The target is an ATP-binding protein from Clostridium, and the binder is a minibinder of 70 residues. The structures and binding outcomes below are all predictions computed from modeled complexes of the two; nothing has been measured, and whether any of these designs really binds is unknown.

Target sequence: MYNLFLTAPSGTGKSTIIEKVLCNLNVSIGGFQVKRYLNKKGKMCFNMISVVDEKGNNLIGECINNKNITPNLYAFENKGVEILNTSLKNSDLIILDEIGFLEEKAENFKHSIRRVLNSNKVVLGVLKEFDSPFLNEIRSRKDISILKVTLNNRDYITNHILNILSNWNIPMKFYENEMIP

Starting binder sequence: MTKVKKTALKVAAKKAKGKPTPSQADGALVLANVVERKYKGVKLTEAQQTKILERLFKKNPQFMKDLKKQ

Predicted starting complex, target first:
């Protein structure tokens, strides 16, 4: 099982690191990224975007106030499950950016995450630094590796992630241009 | 650690003109994995490995970027 997760406090730039890593990879990419936006009322919203269909909207959560977020379980159980099932079928590398606490009651979505982690697919993901039963379940798995991103290592960790992925036989973009007789 | 990986670290050290940073060392190991994958089952001399790796570093300068600023 080839599961690599990043953890860090919010605002550390984990998604930027994932984008830098992906720019060097020559594989089919699946999975999702959660994007934040402010709606017309100034409320923070969370949109789960398929990495293969970035135009889709899948609102998975909305802030009620600065501290409370209402999850959208329908979004997890329908489009969320569909994204993961499609990724298992069609992709070599699956992005899970970010696994958090909004999905805690989304039983089919959590089952699909477990299927992805149990698969032979390579996973590059982000675990929210939060204490929840599902997040603790993932952290307790014997088949995952967790890298802490800090302000001290954030500019240097990209090559380290690439080294790990290359040891897991993920092809790099420059691979096909470096053939030597 | 494989011979190709040891050679990649030597090439990185030469280009760094000293001890490579951890990022540069990781970059060297990425390029070593490329060589190992392409030449799987082929015995390469250290000289052949060095020549291949030096070309890869030249074509992929992003893996030594910190060297150019240091």
């Amino acid at each position: 099982m080839y599961n690599l997760f990043l953890t860090a406090p919010s605002g550390t730039g984990k998604s930027t690191i994932i984008e830098k890593v992906l720019c060097n990879l020559n594989v089919s990419i699946g999975g999702f990224q959660v994007k934040r936006y402010l709606n017309k009322k100034g409320k923070m919203c969370f949109n789960m975007i398929s990495v293969v269909d970035e135009k889709g909207n899948n609102l998975i959560g909305e802030c009620i106030n600065n501290k409370n977020i209402t999850p959208n379980l329908y979004a997890f159980e329908n489009k969320g499950v569909e994204i993961l099932n499609t990724s298992l079928k069609n992709s070599d590398l699956i992005i899970l950016d970010e696994i958090g606490f909004l999905e805690e009651k989304a039983e089919n979505f959590k089952h699909s995450i477990r299927r992805v982690l149990n698969s032979n697919k390579v996973v590059l993901g982000v675990l929210k630094e939060f204490d929840s039963p599902f997040l603790n379940e993932i952290r307790s798995r014997k088949d995952i590796s967790i890298l802490k991103v800090t302000l001290n290592n954030r500019d240097y960790i990209t090559n380290h992630i690439l080294n790990i992925l290359s040891n897991w036989n993920i092809p790099m973009k420059f691979y096909e241009n470096e053939m030597i007789p | 650690m494989t011979k190709v990986k040891k050679t990649a670290l030597k090439v990185a050290a030469k280009k760094a003109k000293g001890k490579p940073t951890p990022s540069q060392a990781d970059g060297a190991l990425v390029l070593a994995n490329v060589v190992e994958r392409k030449y799987k089952g082929v015995k390469l001399t250290e000289a052949q490995q060095t020549k291949i790796l030096e070309r890869l570093f030249k074509k992929n300068p992003q893996f030594m970027k910190d060297l150019k600023k240091q």

In the starting model, the binder's second helix does most of the work. Its Ser23 and Asp26 meet the target helix that carries Asn159, His160 and Asn163. Further along, Val30 sits against Leu162 and Met172, Asn33 hydrogen-bonds to Ser166 and Asn167, and Arg37 reaches the backbone of Asn169. Beyond that lies the target's tail, where Val34 touches Phe174 and Tyr175 and Lys38 touches Met179. A binder loop after helix 3 adds Asn60, against Phe174, and Phe63, against Asn159 and Phe174. This design is the first baseline, and each variant is compared with the best design so far.

## F57M

True or false: F57M would boost the binder's affinity for the target? Phe57 is in the binder's helix 3 and has no steady contact with the target.

True; predicted affinity goes up, and by a large margin. Met57 doesn't touch the target either, so any benefit has to be indirect. Elsewhere, the binder's Lys38 now forms a salt bridge with the target's Glu176, and the side chain of Asn60 hydrogen-bonds to the backbone of Tyr175. In exchange, Lys59 loses Glu178 and Phe63 loses Phe174. The contacts don't show how position 57 would cause these shifts. F57M joins the baseline.

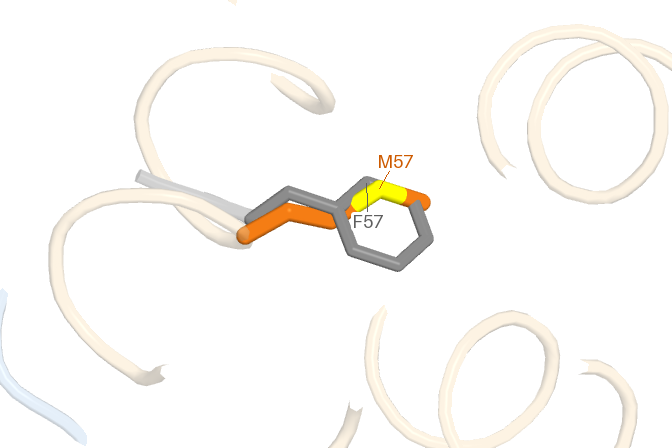
Close-up of F57M, with the old side chain in gray and the new one in orange; no target residue, which would be blue, is close enough to be drawn. In every panel, a dashed line is a polar contact in that particular model; a bond that most other predictions lack is treated as absent in the text.

## F63H

If we introduced F63H, should we expect the binder to improve? Phe63, in the loop after helix 3, lies against the target's Leu162, and its backbone hydrogen-bonds to Asn159.

No, expect a steep decline, according to the prediction. The model can no longer place His63 reliably against the target, so there are no new contacts to read. A likely reason is polarity: histidine is more polar than phenylalanine and suits greasy Leu162 less well. The baseline keeps Phe63.

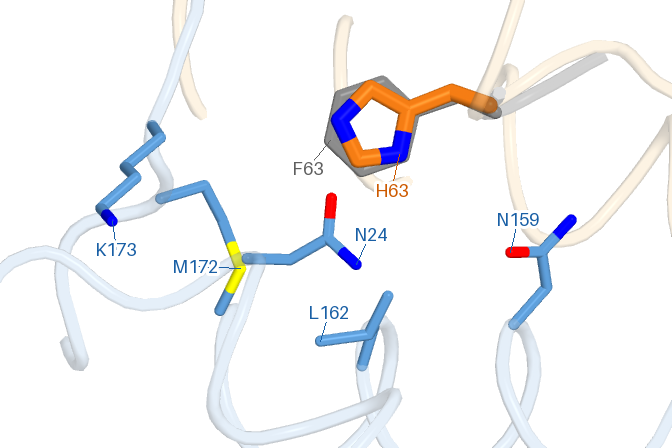
Close-up of F63H, with the target's Asn24, Asn159, Leu162, Met172 and Lys173.

## G27K

Is the G27K variant worth synthesizing if the goal is tighter binding? Gly27 is in helix 2, beside Asp26, and makes only light contact with the target's Asn159.

No, it probably binds much worse, as far as the model can tell. The position of Lys27 at the interface is not predicted with any confidence. Glycine has no side chain and lysine has a long, charged one, so the added bulk may be hard to fit at this spot. The baseline is unchanged.

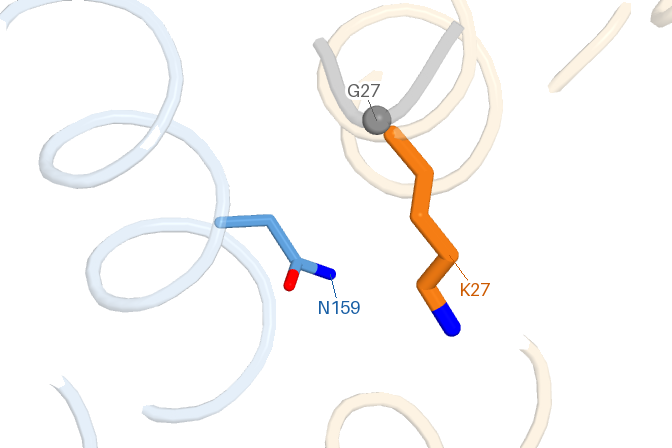
Close-up of G27K, with the target's Asn159.

## D26E and Y39M

Any binding benefit from D26E and Y39M together? Both positions are in helix 2. Asp26 touches the target's Asn159, His160 and Asn163, and hydrogen-bonds to the last two. Tyr39 rests against Ile180.

None. The pair is a serious liability in the prediction. Glu26 keeps both hydrogen bonds but no longer rests against Asn163, while Met39 moves to Met179 and Pro181. The binder also gains contacts from Leu44 to Pro181, Leu56 to Met179 and Phe63 to Asn24. However, Lys38 loses Glu176 and the salt bridge with it, and losing that pairing of opposite charges may be part of the cost. The two mutations came together, so the blame can't be divided. Neither is kept.

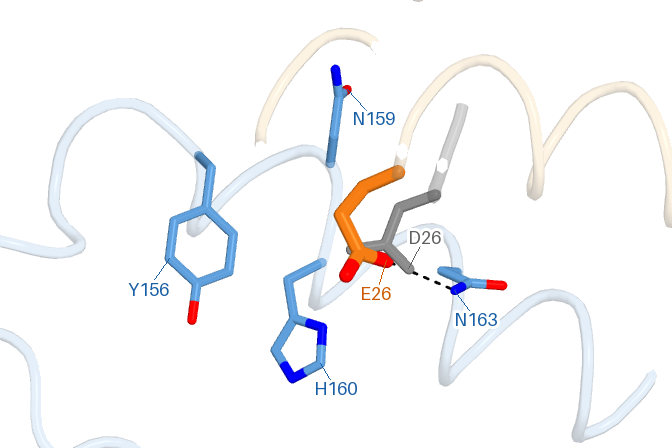
Close-up of D26E, with the target's Tyr156, Asn159, His160 and Asn163.

## D26F

True or false: D26F would boost the binder's affinity for the target? The baseline still has Asp26, with its hydrogen bonds to His160 and Asn163, and this mutation would give them up for an aromatic ring.

True; affinity is predicted to go up, by a clear step. Phe26 still touches Asn159, His160 and Asn163, and it adds Tyr156. Elsewhere, the side chain of Tyr39 hydrogen-bonds to the backbone of Ile180, Phe63 reaches Asn24, and Lys68 touches Asp155. A plausible reading is that a large aromatic side chain suits a surface offering the rings of Tyr156 and His160, enough to outweigh the lost hydrogen bonds. The baseline now carries F57M and D26F.

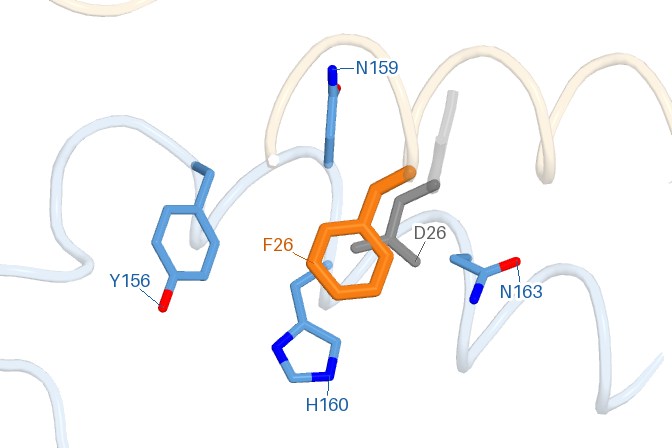
Close-up of D26F, with the target's Tyr156, Asn159, His160 and Asn163.

## R37E

If we introduced R37E, should we expect the binder to improve? Arg37, in helix 2, hydrogen-bonds through its side chain to the backbone of the target's Asn169.

No, expect a decline; the model ranks this variant below the baseline. Glu37 has no steady contact with the target. Glutamate is shorter than arginine and carries the opposite charge, and the lost hydrogen bond probably accounts for some of the drop. Arg37 stays.

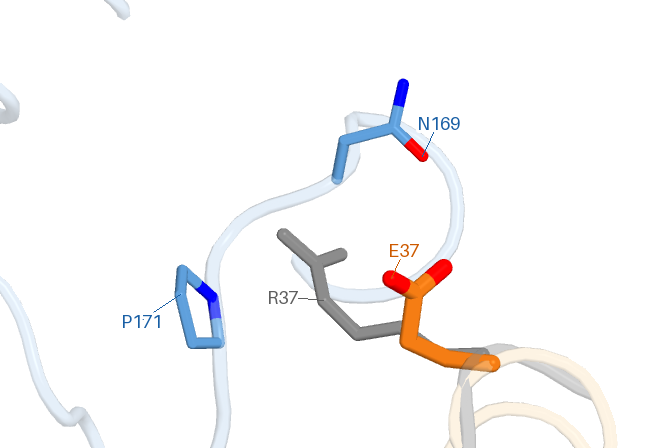
Close-up of R37E, with the target's Asn169 and Pro171.

## G27Q

Is the G27Q variant worth synthesizing if the goal is tighter binding? Gly27 still only grazes Asn159. Glutamine would add a side chain here that is polar but uncharged.

No, it probably binds much worse, the model predicts. Gln27 does rest against Asn159, and three other helix 2 residues gain contacts: Val30 and Leu31 with Phe174, and Val34 with Glu176. Phe63, though, loses everything it had: Asn24, Leu162 and the hydrogen bond to Asn159. The added bulk may shift how the binder sits, at the expense of Phe63. The baseline keeps Gly27.

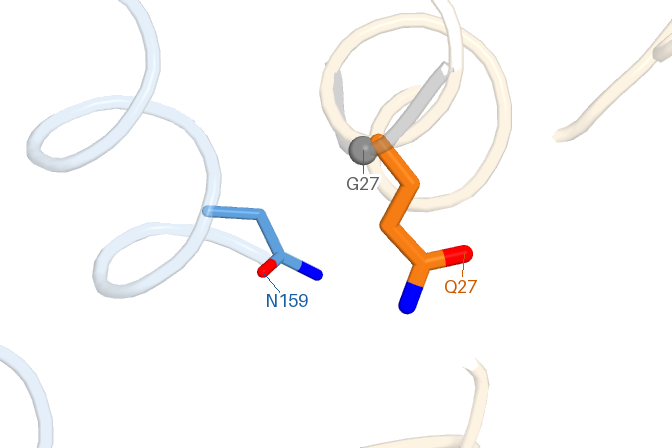
Close-up of G27Q, with the target's Asn159.

## F26V and L56R

Any binding benefit from F26V combined with L56R? Phe26 touches the target's Tyr156, Asn159, His160 and Asn163. Leu56, in helix 3, lies against Met179.

None. It's a heavy liability by prediction. Neither new residue is placed reliably at the interface. Valine is smaller than phenylalanine and has no ring, and arginine puts a charge where a greasy side chain met Met179. Either change could hurt, and this variant can't tell them apart. Both are dropped.

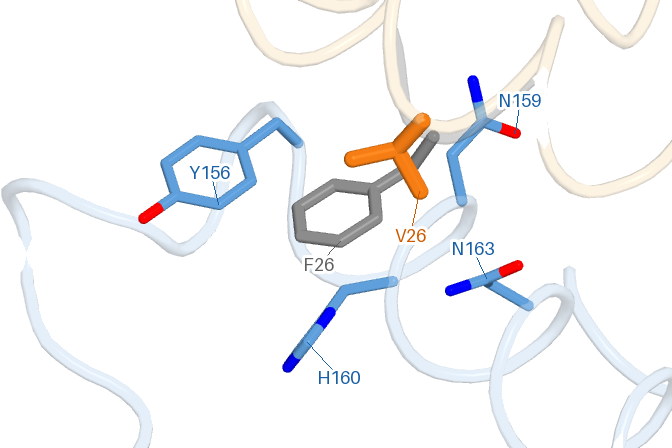
Close-up of F26V, with the target's Tyr156, Asn159, His160 and Asn163.

## L67F

True or false: L67F would boost the binder's affinity for the target? Leu67 is in the loop near the binder's C-terminal end and touches the target's Asp155.

False; predicted affinity stays about level. Phe67 keeps Asp155 and adds Thr158. Both neighbors are polar, so a larger greasy side chain may have little to gain from them. The baseline keeps Leu67.

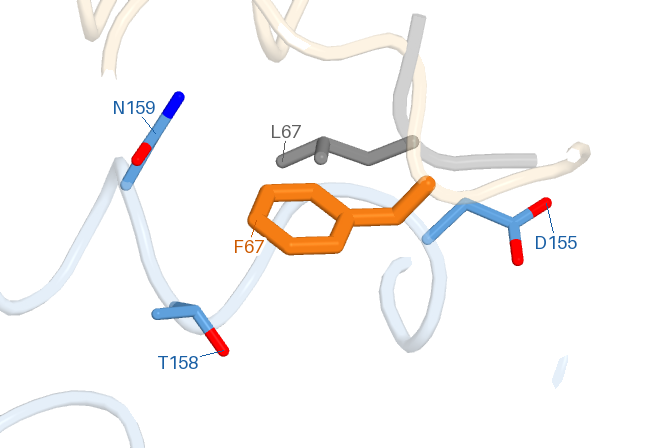
Close-up of L67F, with the target's Asp155, Thr158 and Asn159.

## R37Y and N60S

If we introduced R37Y and N60S together, should we expect the binder to improve? Arg37 hydrogen-bonds to the backbone of Asn169. Asn60, in the loop after helix 3, rests against Phe174 and Tyr175, and its side chain hydrogen-bonds to the backbone of Tyr175.

No, expect a sharp decline, on the model's evidence. Neither Tyr37 nor Ser60 is placed with confidence. Tyrosine lacks arginine's charge, and serine is smaller than asparagine, so either hydrogen bond may be hard to replace. The variant doesn't show which loss matters more. The baseline is unchanged.

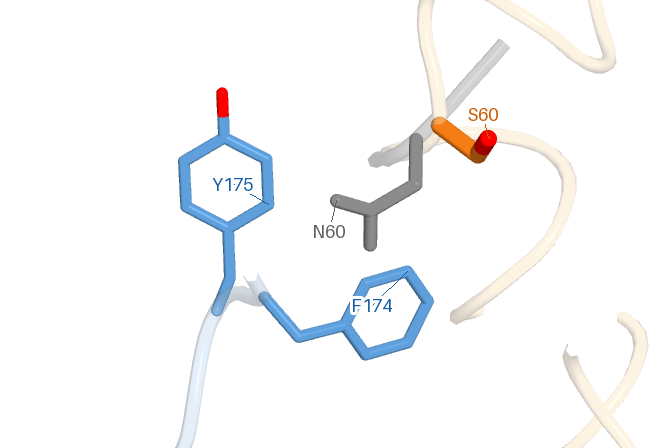
Close-up of N60S, with the target's Phe174 and Tyr175.

## Q48V

Is the Q48V variant worth synthesizing if the goal is tighter binding? Gln48 is in helix 3 and has no steady contact with the target.

Probably not; predicted binding looks about the same. Val48 has no steady contact either, which fits the flat result. The baseline keeps Gln48.

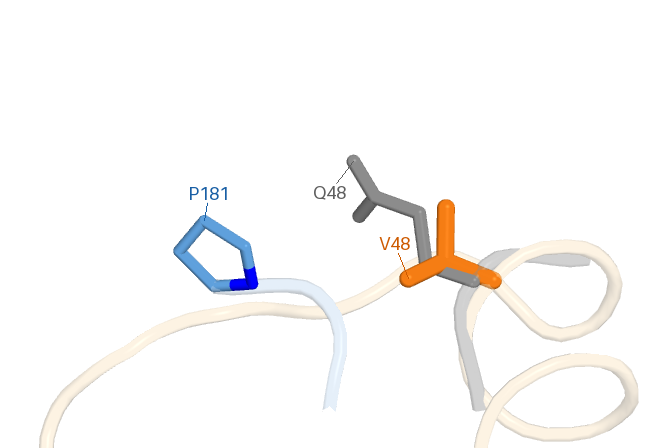
Close-up of Q48V, with the target's Pro181.

## K68N

Any binding benefit from K68N? Lys68, next to Leu67 in the C-terminal loop, touches the target's Asp155.

No real benefit, no real harm, in the model's estimate. The contacts do change, however. The backbone of Asn68 hydrogen-bonds to Lys20, and its side chain hydrogen-bonds to the backbone of Arg154 and to Thr158. Leu67 also gains a backbone hydrogen bond to Lys20 and a contact with Thr158. At the other end of the site, Lys38 and Tyr39 let go of Met179, and Tyr39 loses its hydrogen bond to Ile180. Gains at one end may simply offset losses at the other. Lys68 stays.

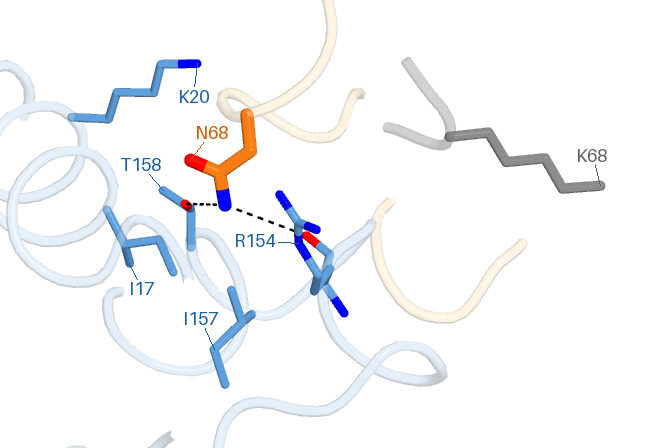
Close-up of K68N, with the old binder laid onto the new pose and the target's Ile17, Lys20, Arg154, Ile157 and Thr158.

## I52M and N60D

True or false: I52M and N60D together would boost the binder's affinity for the target? Ile52, in helix 3, lies against Met179. Asn60 touches Phe174 and Tyr175 and hydrogen-bonds to the backbone of Tyr175.

False; predicted affinity goes down, and by a lot. The model gives no dependable placement for Met52 or Asp60. Methionine is still greasy, whereas aspartate brings a negative charge to a spot where neutral asparagine had a hydrogen bond. That makes N60D a reasonable suspect, but the pair was never separated. The baseline keeps Ile52 and Asn60.

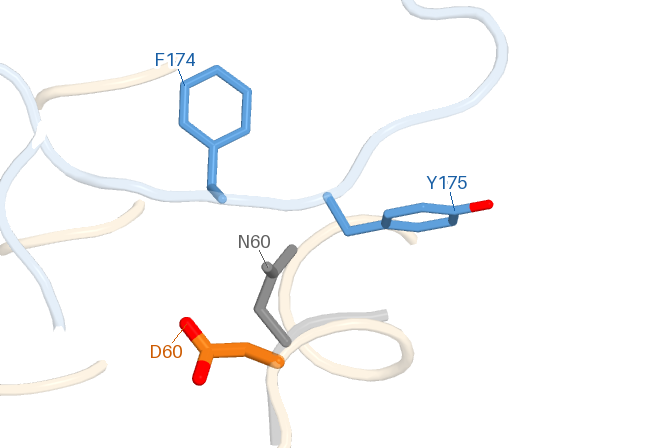
Close-up of N60D, laid onto the earlier design's pose, with the target's Phe174 and Tyr175.

## V30L and N33G

If we introduced V30L and N33G, should we expect the binder to improve? Both are in the middle of helix 2. Val30 touches the target's Leu162, Asn163 and Met172. Asn33 rests against Ser166 and hydrogen-bonds to Ser166 and Asn167.

No, expect a large drop, if the prediction holds. Neither new residue settles into a trustworthy position. Glycine has no side chain, so Asn33's side-chain contacts can't be replaced, which may explain part of the result. Leucine's extra bulk might matter too, and the two effects can't be separated. The baseline is unchanged.

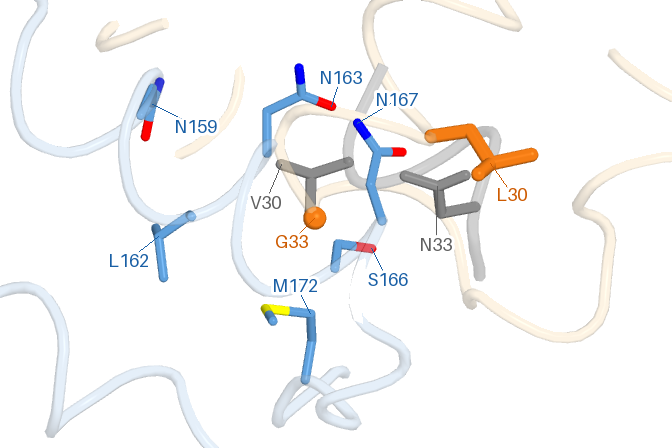
Close-up of V30L and N33G, laid onto the earlier design's pose, with the target's Asn159, Leu162, Asn163, Ser166, Asn167 and Met172.

## P20A and L67D

Is the variant with P20A and L67D worth synthesizing if the goal is tighter binding? Pro20, in the loop before helix 2, has no steady contact with the target. Leu67 touches Asp155.

Yes, likely worth it: the model predicts a clear improvement. Ala20 still touches nothing on the target. Asp67 touches Asp155 and Thr158, and its side chain hydrogen-bonds to Thr158 and to the backbone of Ile157 and Thr158. The two chains also share a backbone-to-backbone hydrogen bond between Asp67 and Asp155. A polar side chain probably suits this stretch better than a greasy one, although P20A came along and its share is unknown. Both mutations join the baseline.

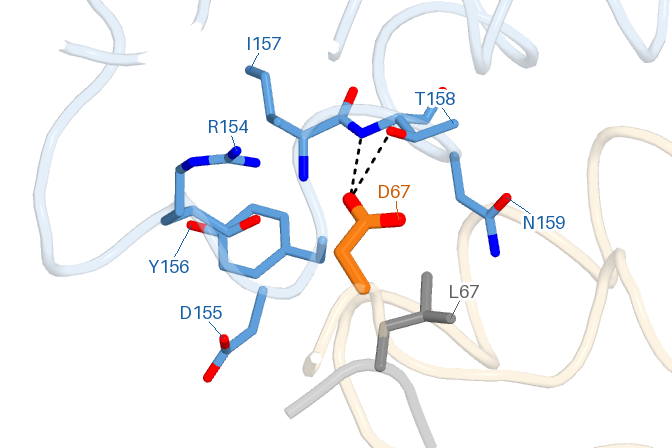
Close-up of L67D, with the target's Arg154, Asp155, Tyr156, Ile157, Thr158 and Asn159.

## F63V

Any binding benefit from F63V? Phe63 touches the target's Asn24 and Leu162, and its backbone hydrogen-bonds to Asn159.

None. The prediction makes it a severe liability. Val63 keeps the backbone hydrogen bond and touches Phe174, but it loses Asn24 and Leu162. Nearby, Val30 trades Met172 for Phe174, and Asp66 gains Asp155. Valine is smaller and has no ring, so it probably covers too little of the surface that Phe63 filled. The baseline keeps Phe63.

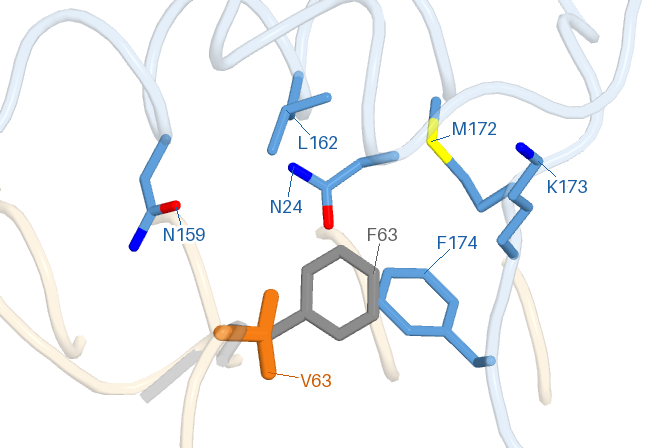
Close-up of F63V, with the target's Asn24, Asn159, Leu162, Met172, Lys173 and Phe174.

## What this target wants from a binder

The best design overall carries F57M, D26F, P20A and L67D, and it is predicted to bind far better than the starting design.

Final binder sequence: MTKVKKTALKVAAKKAKGKATPSQAFGALVLANVVERKYKGVKLTEAQQTKILERLMKKNPQFMKDDKKQ

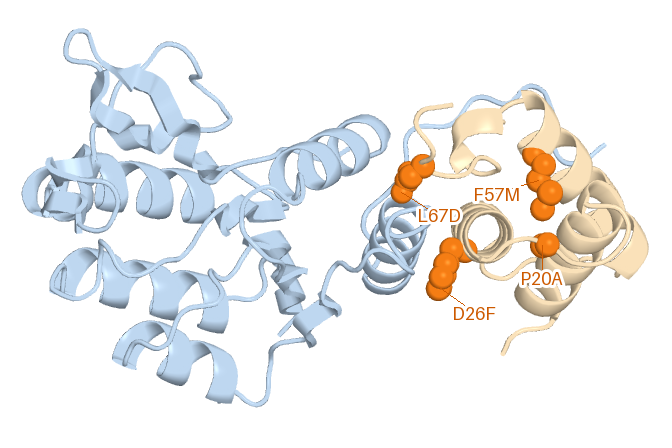
The whole final complex, with the target in pale blue, the binder in pale orange, and the side chains that differ from the start as orange spheres.

The predictions favor a large aromatic side chain at two binder positions. At 26, Phe beats Asp against Tyr156, Asn159, His160 and Asn163; Val failed there, though only alongside L56R. At 63, Phe is preferred over both His and Val, each tried alone. Keeping the backbone hydrogen bond to Asn159 did not rescue Val, so the side chain itself seems to matter.

Between them, position 27 is best left as glycine, since both Lys and Gln are predicted to be very costly.

Polar side chains are favored where they meet the target's backbone or its polar residues. Arg37 pairs with the backbone of Asn169, and swapping it for Glu alone was predicted to hurt. Asn60 pairs with the backbone of Tyr175, and Asn33 with Ser166 and Asn167; changes at both did badly, but always with a partner mutation. At 67, beside Asp155 and Thr158, Phe changed little, while Asp came with a gain that it shares with P20A.

Lys38 is worth protecting for its salt bridge with Glu176, though it was never mutated directly. Val30, Ile52 and Leu56 give the target's greasy residues greasy partners, and the evidence for keeping them comes only from paired changes.

Away from the interface, contacts are a poor guide. Q48V did almost nothing, yet F57M brought a large predicted gain without touching the target. What to avoid, then, is bulk at 27, a smaller or more polar side chain at 63, and the loss of Arg37's hydrogen bond.